# Side-chain preferences at the surface of a DUF3800 domain

A surface that mixes exposed hydrophobic side chains, backbone groups and charges of both signs poses a difficult chemical problem: a binder must cover the nonpolar parts while compensating each polar group that loses its water. The target here, a bacterial DUF3800 domain-containing protein, presents such a surface to a 70-residue minibinder. All structures and binding effects described are computed estimates, and none has been tested by experiment.

Target sequence: MSDDTTLGGYQDVHDRPPAFGGPDGRAYSVAVYVDESPDADGRFGAALLFVQWSVEGDRVVSHLESPYLTFADTPQRAEADLRQLSLVEVKRHLDAVVAANAEHPDW

Starting binder: NNLDPSQRDDAEFMRLARAIARVYRRIRRKRGTESTSEDERELERLLRRLYRVAERLGVSKGGKEALIAQ

Here is the predicted structure of the unmutated complex.
């Protein structure tokens, strides 16, 4: 079933990353980071990337990252598992990351 | 782009976002101990490239027309 309620499903249906407004009034486009270096147990992590747009929306200014949210024996599987997150869950992670970044503005 | 899904603009957006994250992590590791000026120039180039890909995808202007409801 192909639908647009998950991160991967949205990208598959619309051929673009999903985007959300953050609590700071900025727009964020959602991408994924996959760590291609395994951890000590031979596992690969994946995390959400939130590409931050300017307030005017006319340029990309930075990005924010969630913690690693999925882990698998291959980078491809970690990414596939991350793509199964619902867009509601993705928005929840965005809000947490934006709030945390406001307390620590230096990267 | 009809033979290789990795050449589509949405795939390019994802690759650029990953590259940007790697550069940011490198800058963070180096801060206070090594020069980051070359990394910062690379980051600027990547951000400009990401913006151009986002324009082709129709998500420029911060994706205002494509924002998912809060």
């Amino acid at each position: 079933m192909s639908d647009d309620t998950t991160l991967g499903g949205y990208q598959d249906v619309h051929d673009r990353p999903p985007a959300f407004g953050g609590p700071d009034g900025r727009a964020y486009s959602v991408a994924v980071y996959v760590d291609e270096s395994p951890d000590a147990d031979g596992r690969f992590g994946a995390a959400l990337l939130f590409v931050q747009w300017s307030v005017e929306g006319d340029r990309v200014v930075s990005h924010l990252e969630s913690p690693y949210l999925t882990f698998a024996d291959t980078p491809q599987r970690a990414e596939a598992d991350l793509r199964q997150l619902s867009l509601v869950e993705v928005k929840r992670h965005l809000d947490a990351v934006v709030a945390a970044n406001a307390e620590h503005p230096d990267w | 782009n009809n033979l290789d899904p990795s050449q589509r603009d949405d795939a390019e957006f994802m690759r650029l976002a990953r590259a940007i994250a790697r550069v940011y992590r490198r800058i963070r590791r180096k801060r206070g101990t090594e020069s980051t000026s070359e990394d910062e120039r690379e980051l600027e180039r990547l951000l400009r490239r990401l913006y151009r890909v986002a324009e082709r995808l129709g998500v420029s202007k911060g994706g205002k027309e494509a924002l998912i409801a809060q």

Binder helix 1 crosses the target's strands, helix 2 lies against target Trp53 and Val60, and helix 3 leads into a tail beside target Phe20. Each step mutates the baseline, the best binder so far, and is compared with it.

## The C-terminal tail and helix 2

Step 1, I20V/L67A, amounts to a predicted setback. In the baseline, binder Ile20 rests against target His63, and binder Leu67 covers target Ala19 and Phe20. Both mutations remove nonpolar surface, a plausible cost, but the variant cannot be placed reliably on the target and neither mutation can be blamed alone.

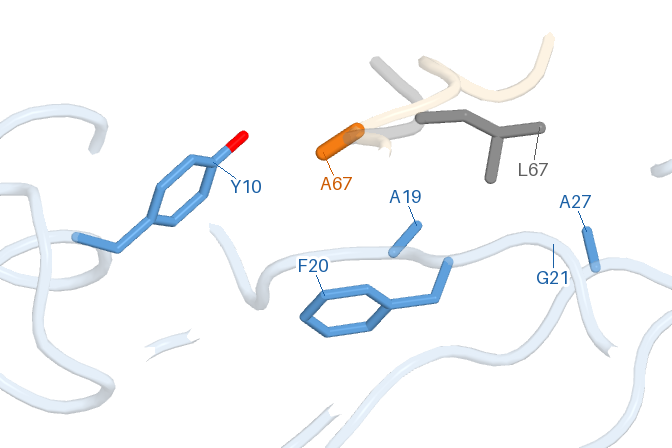
L67A is shown with the old side chain in gray, the new one in orange, and target Tyr10, Ala19, Phe20, Gly21 and Ala27 in blue. These views use one predicted model apiece and draw its polar contacts as dashes; the discussion ignores those that don't recur across predictions.

For binding to the target, D4T/A69Y in step 2 is predicted to be beneficial. Neither original residue has a steady partner. Binder Thr4 only grazes target Asp15, whereas Tyr69 in the tail lies against target Phe20, Leu87, Val88 and Lys91 and forms a backbone hydrogen bond with Gly21. The ring's coverage probably matters most, although it is not tested alone. Binder Tyr51 loses its hydrogen bond to the target's Asp58 backbone. Both mutations are carried forward.

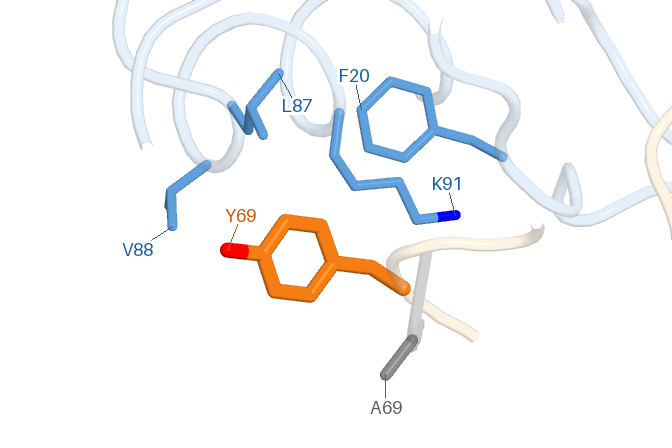
A69Y is shown with target Phe20, Leu87, Val88 and Lys91.

Given L47F/A54I in step 3, predicted binding drops sharply. In the baseline's helix 2, Leu47 meets target Val60 and Ala54 meets target Trp53. The larger replacements may crowd this face, but no dependable arrangement of the complex emerges to confirm that.

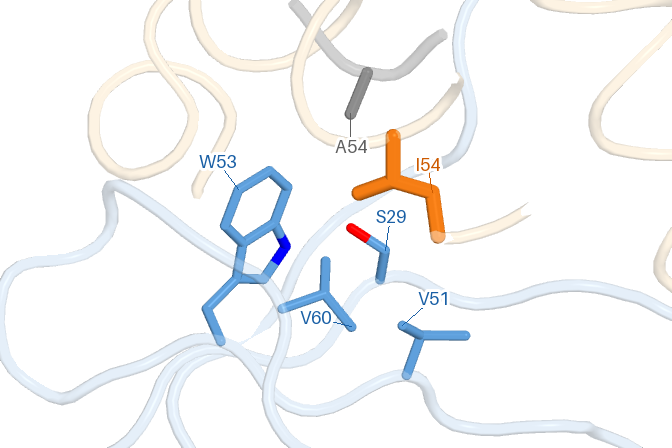
A54I is shown with target Ser29, Val51, Trp53 and Val60.

In step 4, the computed effect of A54L on binding is negative. The leucine still touches target Trp53 and also reaches Pro17 and Ser29, yet binder Met14, Arg22 and Leu50 lose contact with target Pro17, Tyr33 and Val60, respectively. Bulk here seems to gain local contact by disturbing how the helices sit.

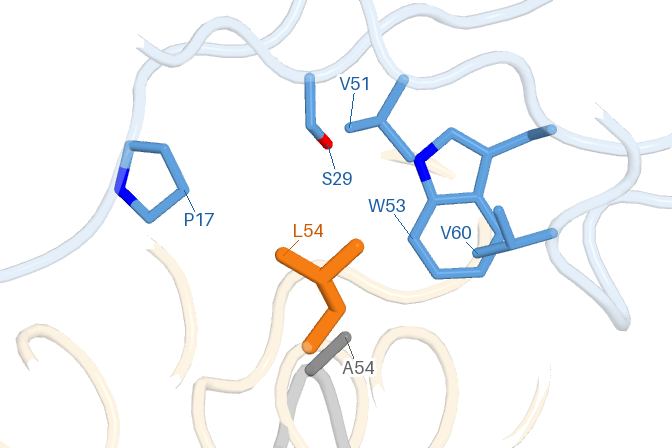
A54L is shown with target Pro17, Ser29, Val51, Trp53 and Val60.

R28Q/I68A, in step 5, seems to diminish modelled affinity greatly. In the baseline, binder Arg28 only brushes target Asp106, while binder Ile68 nestles among target Tyr10, Pro18, Phe20 and Leu87, its backbone hydrogen-bonded to Ala19. Truncating the isoleucine is the likelier cause, although the mutations come together and the variant's placement is uncertain.

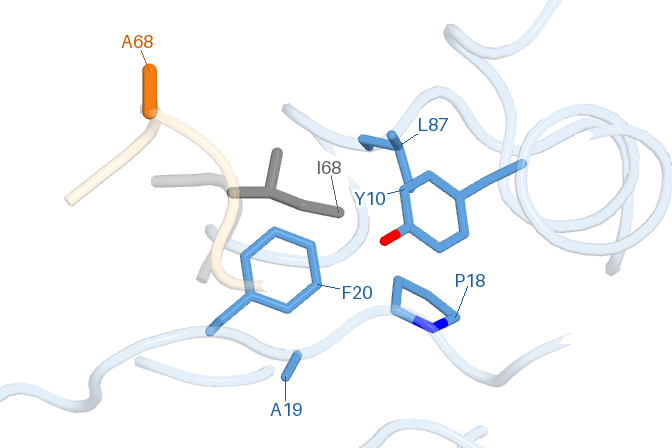
I68A, with the variant laid onto the earlier design's pose, is shown with target Tyr10, Pro18, Ala19, Phe20 and Leu87.

Step 6, I68V, is a large predicted setback. Valine is just one carbon smaller, yet the binder again has no well-defined position on the target. In this baseline, at least, the tail may depend on isoleucine's fuller contact with the hydrophobic patch around target Phe20.

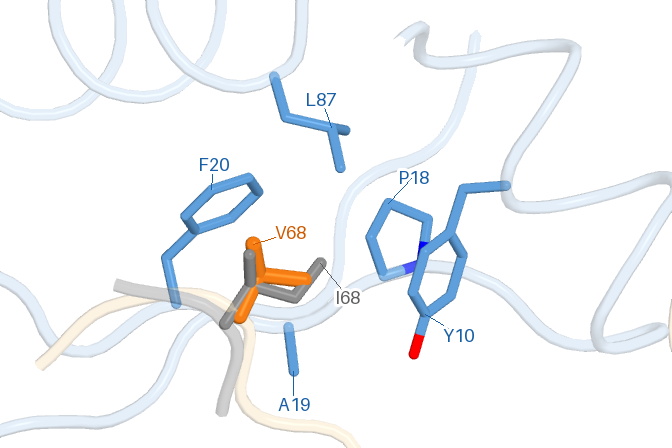
I68V is shown with target Tyr10, Pro18, Ala19, Phe20 and Leu87.

## Helix 1 and the approach to the tail

For predicted binding, M14E in step 7 is beneficial. Binder Met14 lies against target Pro17 and Ala31. Glutamate instead hydrogen-bonds to the backbone of target Val32 and forms a salt bridge with Arg83. These polar interactions apparently outweigh both the lost nonpolar contact and the nearby like charge of target Glu79. M14E joins the baseline.

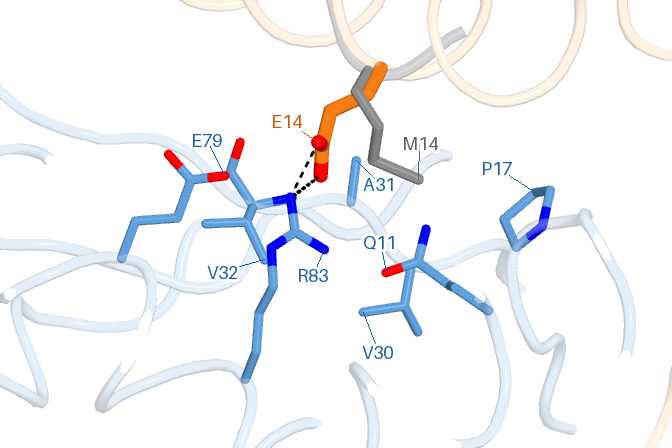
M14E is shown with target Pro17, Ala31, Val32, Glu79 and Arg83.

With R18L/L67Y in step 8, expected binding falls steeply. Binder Arg18 hydrogen-bonds to the target's Val32 backbone and pairs with Glu79; leucine can do neither and retains only contact with target Tyr33. In the tail, Tyr67 scarcely reaches target Ala19 and Phe20, which Leu67 covers. Either loss could contribute.

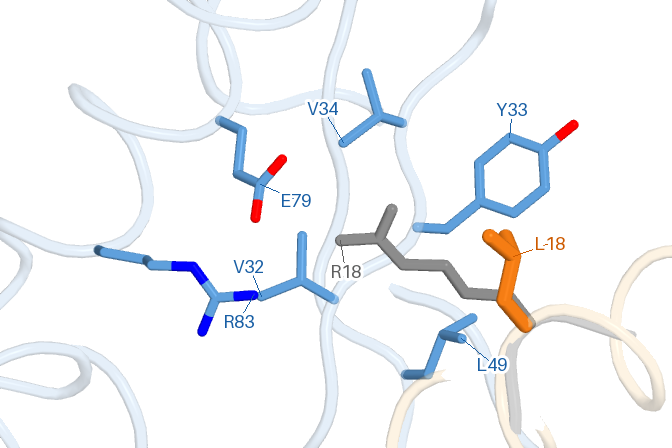
R18L is shown with target Val32, Tyr33, Glu79 and Arg83.

The predicted effect of A66M in step 9 is neutral. Binder Ala66 skims target Tyr10, Arg16 and Ala19, and methionine settles against Arg16. Such contact may be too modest to repay the ordering of a flexible side chain, and the baseline keeps alanine.

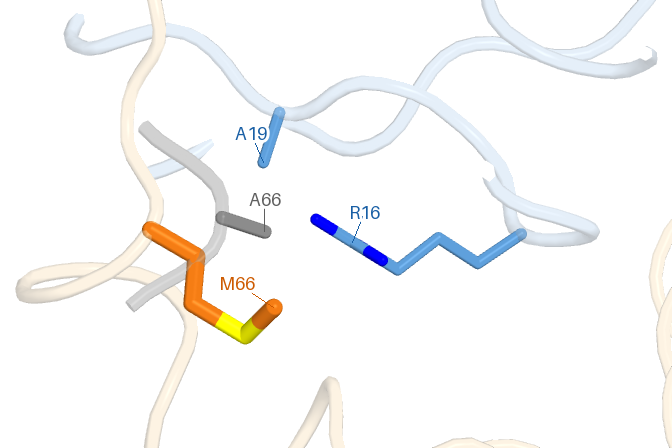
A66M is shown with target Arg16 and Ala19.

In step 10, R28N/G62I appears to weaken computed affinity severely. Binder position 28 has no steady partner before or after. In helix 3, Gly62 lightly touches target Ala27 and Gly57, and isoleucine presses against Ala27. A branched side chain may fit poorly there or disfavor a backbone shape open to glycine, though the pair does not isolate this.

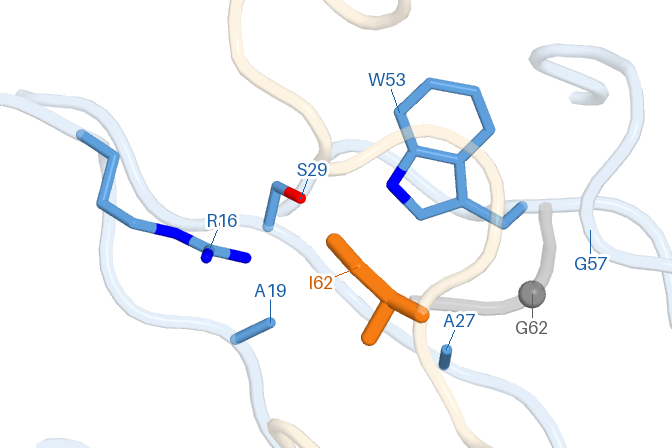
G62I is shown with target Ala27, Ser29, Trp53 and Gly57.

## The helices against the target's strands and adjoining loop

Step 11, L47M/Y51E, is a large predicted improvement. Binder Leu47 touches target Val60, whereas methionine extends along Val60, Val61 and Ser62. Binder Glu51 keeps the tyrosine's contacts with target Trp53 and Arg59, gives up Asp58, and adds a salt bridge to Arg59 and a hydrogen bond to the Val60 backbone.

Nearby, binder Glu44 also pairs with target Arg59, and binder Arg48 bonds to the target's Val60 backbone despite approaching the positive Arg59. Helix 2 thus seems to complement this loop in both shape and charge. The credit belongs to the pair, and both mutations enter the baseline.

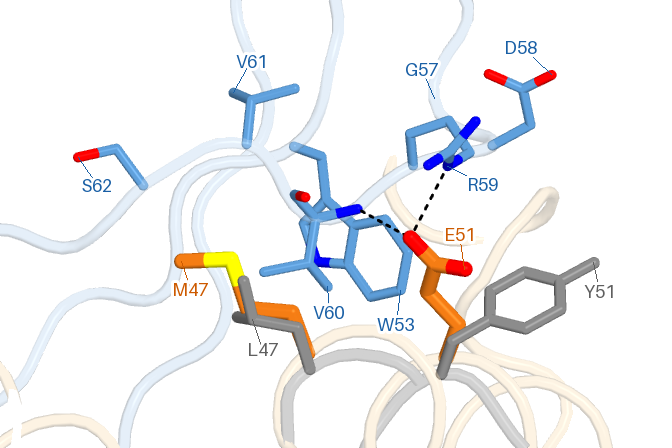
L47M/Y51E is shown with target Trp53, Arg59, Val60, Val61 and Ser62.

For binding, A21D in step 12 is predicted to be very harmful. Binder Ala21 fits against target Tyr33 and Leu49. Aspartate sits against target Leu49, His63 and Glu65, so repulsion from Glu65 and partial burial of a charge are likely costs. Binder Arg18 also loses contact with target Tyr33, and binder Arg25 its hydrogen bond to target Tyr68.

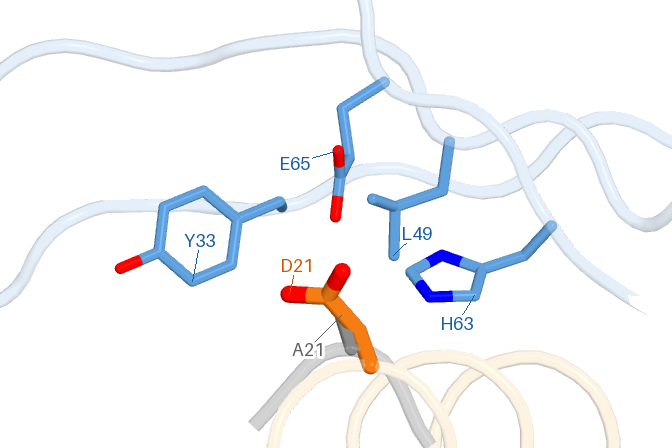
A21D is shown with target Tyr33, Leu49, His63 and Glu65.

## Helix 1 beside target Asp15 and Tyr33

Given D10E in step 13, modelled binding stays level. Either acid lies against target Asp15 and Arg16. Binder Ser6 gains a hydrogen bond to Asp15 as binder Gln7 loses contact with it, and binder Leu50 and Ser60 lose their respective contacts with target Val60 and Trp53. These shifts apparently balance, and the baseline is unchanged.

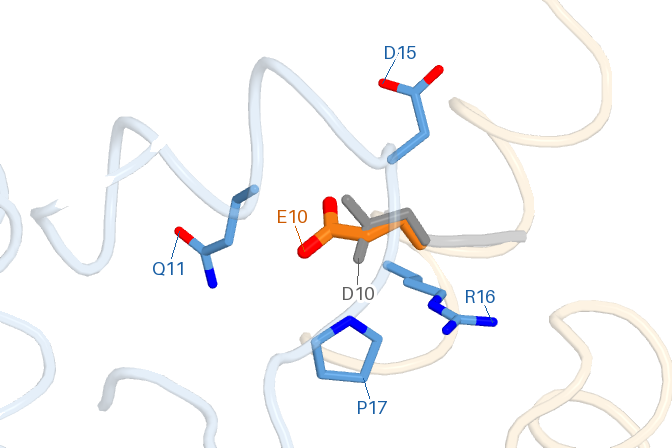
D10E is shown with target Gln11, Asp15, Arg16 and Pro17.

In step 14, the computed effect of D10M/A21S is neutral. Binder Met10 adds contacts with target Gln11 and Pro17. Binder Ser21 keeps alanine's partners, touches target His63 and hydrogen-bonds to Glu65, while binder Tyr24 loses its bond to target Ser62. Being small and uncharged, serine may be tolerated where aspartate is not. Neither mutation is retained.

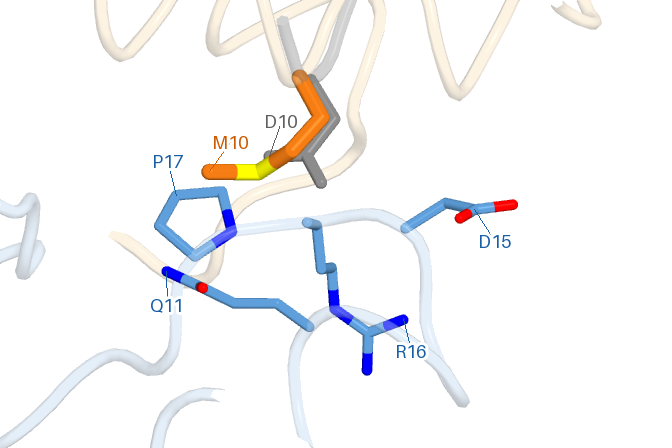
D10M is shown with target Gln11, Asp15, Arg16 and Pro17.

R18D/L57R, in step 15, seems to reduce predicted affinity greatly. Binder Asp18 forfeits arginine's bonds to target Val32 and Glu79 and puts a negative charge in the neighborhood of that glutamate. Binder Arg57, replacing a loosely engaged leucine, bonds to the target's Asp15 backbone and touches Arg16. Together with step 8, this suggests that binder Arg18 matters, although neither step changes it alone.

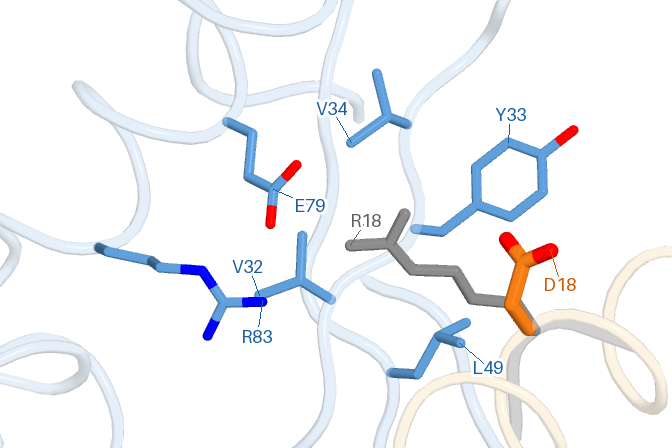
R18D is shown with target Val32, Tyr33, Leu49, Glu79 and Arg83.

## Along the target from Tyr10 to Gly21

Step 16, S60I/I68V, is a neutral change in predicted binding. Binder position 60 touches target Trp53 with either side chain. Binder Val68 loses target Leu87 but keeps Tyr10, Pro18, Phe20 and the backbone bond to Ala19. The contrast with step 6 may reflect support from the mutations adopted since, or compensation by Ile60; the contacts do not distinguish these. The baseline stands.

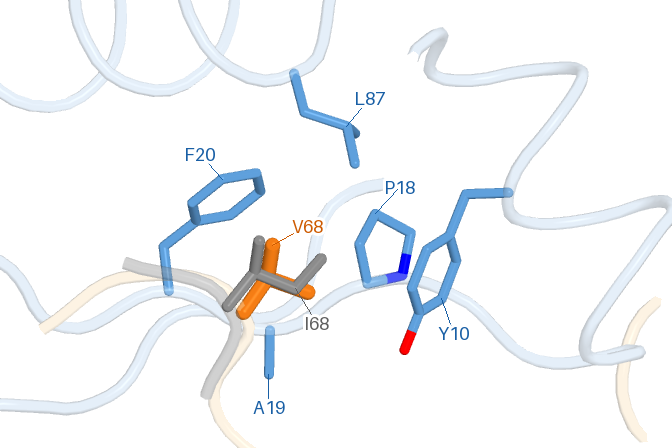
I68V is shown with target Tyr10, Pro18, Ala19, Phe20 and Leu87.

For modelled binding, D10E/L67F in step 17 is inconsequential. Binder Glu10 adds contact with target Gln11 but approaches the like charge of Asp15. Binder Phe67 covers target Ala19, Phe20 and Gly21 just as leucine now does, so the ring seems to offer little extra. Neither mutation is kept.

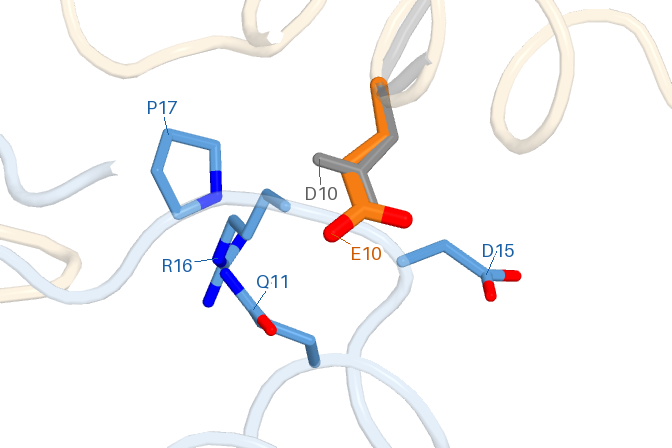
D10E is shown with target Gln11, Asp15, Arg16 and Pro17.

With D10F in step 18, expected binding holds steady. Phenylalanine retains aspartate's contacts with target Asp15 and Arg16 and adds Gln11 and Pro17. Acidic, aliphatic and aromatic residues fare alike here, suggesting that this side chain contributes little, and aspartate remains.

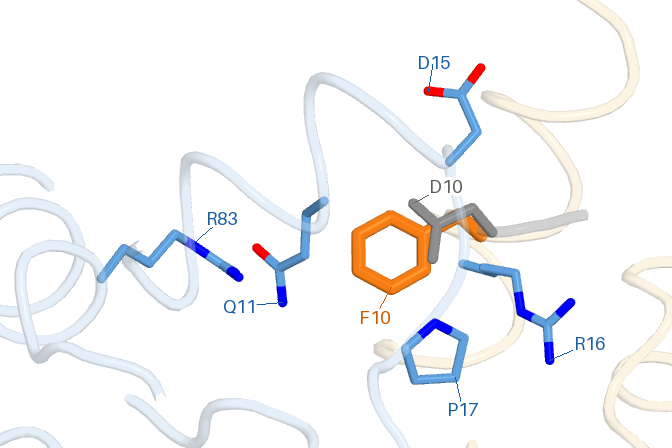
D10F is shown with target Gln11, Asp15, Arg16, Pro17 and Arg83.

In step 19, L67F seems to leave predicted affinity intact. The ring keeps leucine's contacts with target Phe20 and Gly21 but loses Ala19. Binder Lys61 and Gly62 gain backbone hydrogen bonds to target Gly57, while binder Leu50 parts from target Val60. The exchange appears even, and leucine stays.

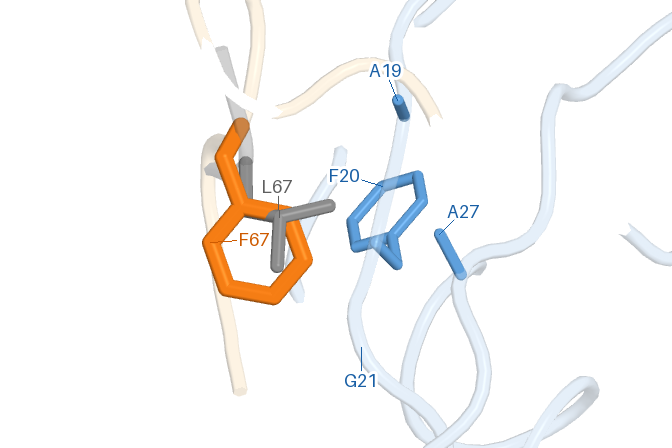
L67F is shown with target Ala19, Phe20, Gly21 and Ala27.

## The interface as a whole

The best design is the baseline established in step 11. It carries D4T/M14E/L47M/Y51E/A69Y and is predicted to bind far better than the starting binder, through a confidently modelled interface.

Final binder: NNLTPSQRDDAEFERLARAIARVYRRIRRKRGTESTSEDERELERLMRRLERVAERLGVSKGGKEALIYQ

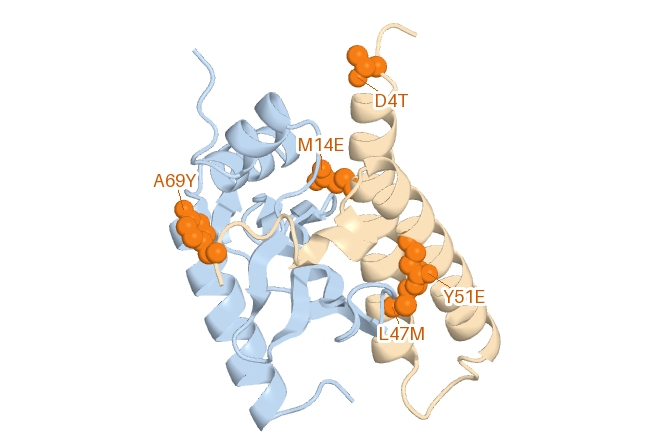
The whole final complex is shown with the target in pale blue, the binder in pale orange, and side chains that differ from the start as orange spheres.

On binder helix 1, the predictions favor glutamate at 14 and arginine at 18, which pair with target Arg83 and Glu79, respectively, and both bond to the Val32 backbone. Position 21 suits a small, uncharged residue. Binder Phe13, Tyr24 and Arg25 also line the interface, but are never varied.

On helix 2, the favored combination is methionine at 47 and glutamate at 51, facing the target's Arg59 and Val60 loop, with alanine at 54 against target Trp53. In the tail, leucine or phenylalanine at 67, isoleucine at 68 and tyrosine at 69 cover the patch around target Phe20 while the backbone supplies hydrogen bonds. Binder positions 10 and 66 tolerate the replacements tried.

The predictions argue against an acid at binder position 21 and bulk at 54, and make shortening Ile68 a risk that depends on the rest of the sequence. On the weaker evidence of paired mutations, they also disfavor replacing Arg18, enlarging Gly62, and placing alanine or tyrosine at 67.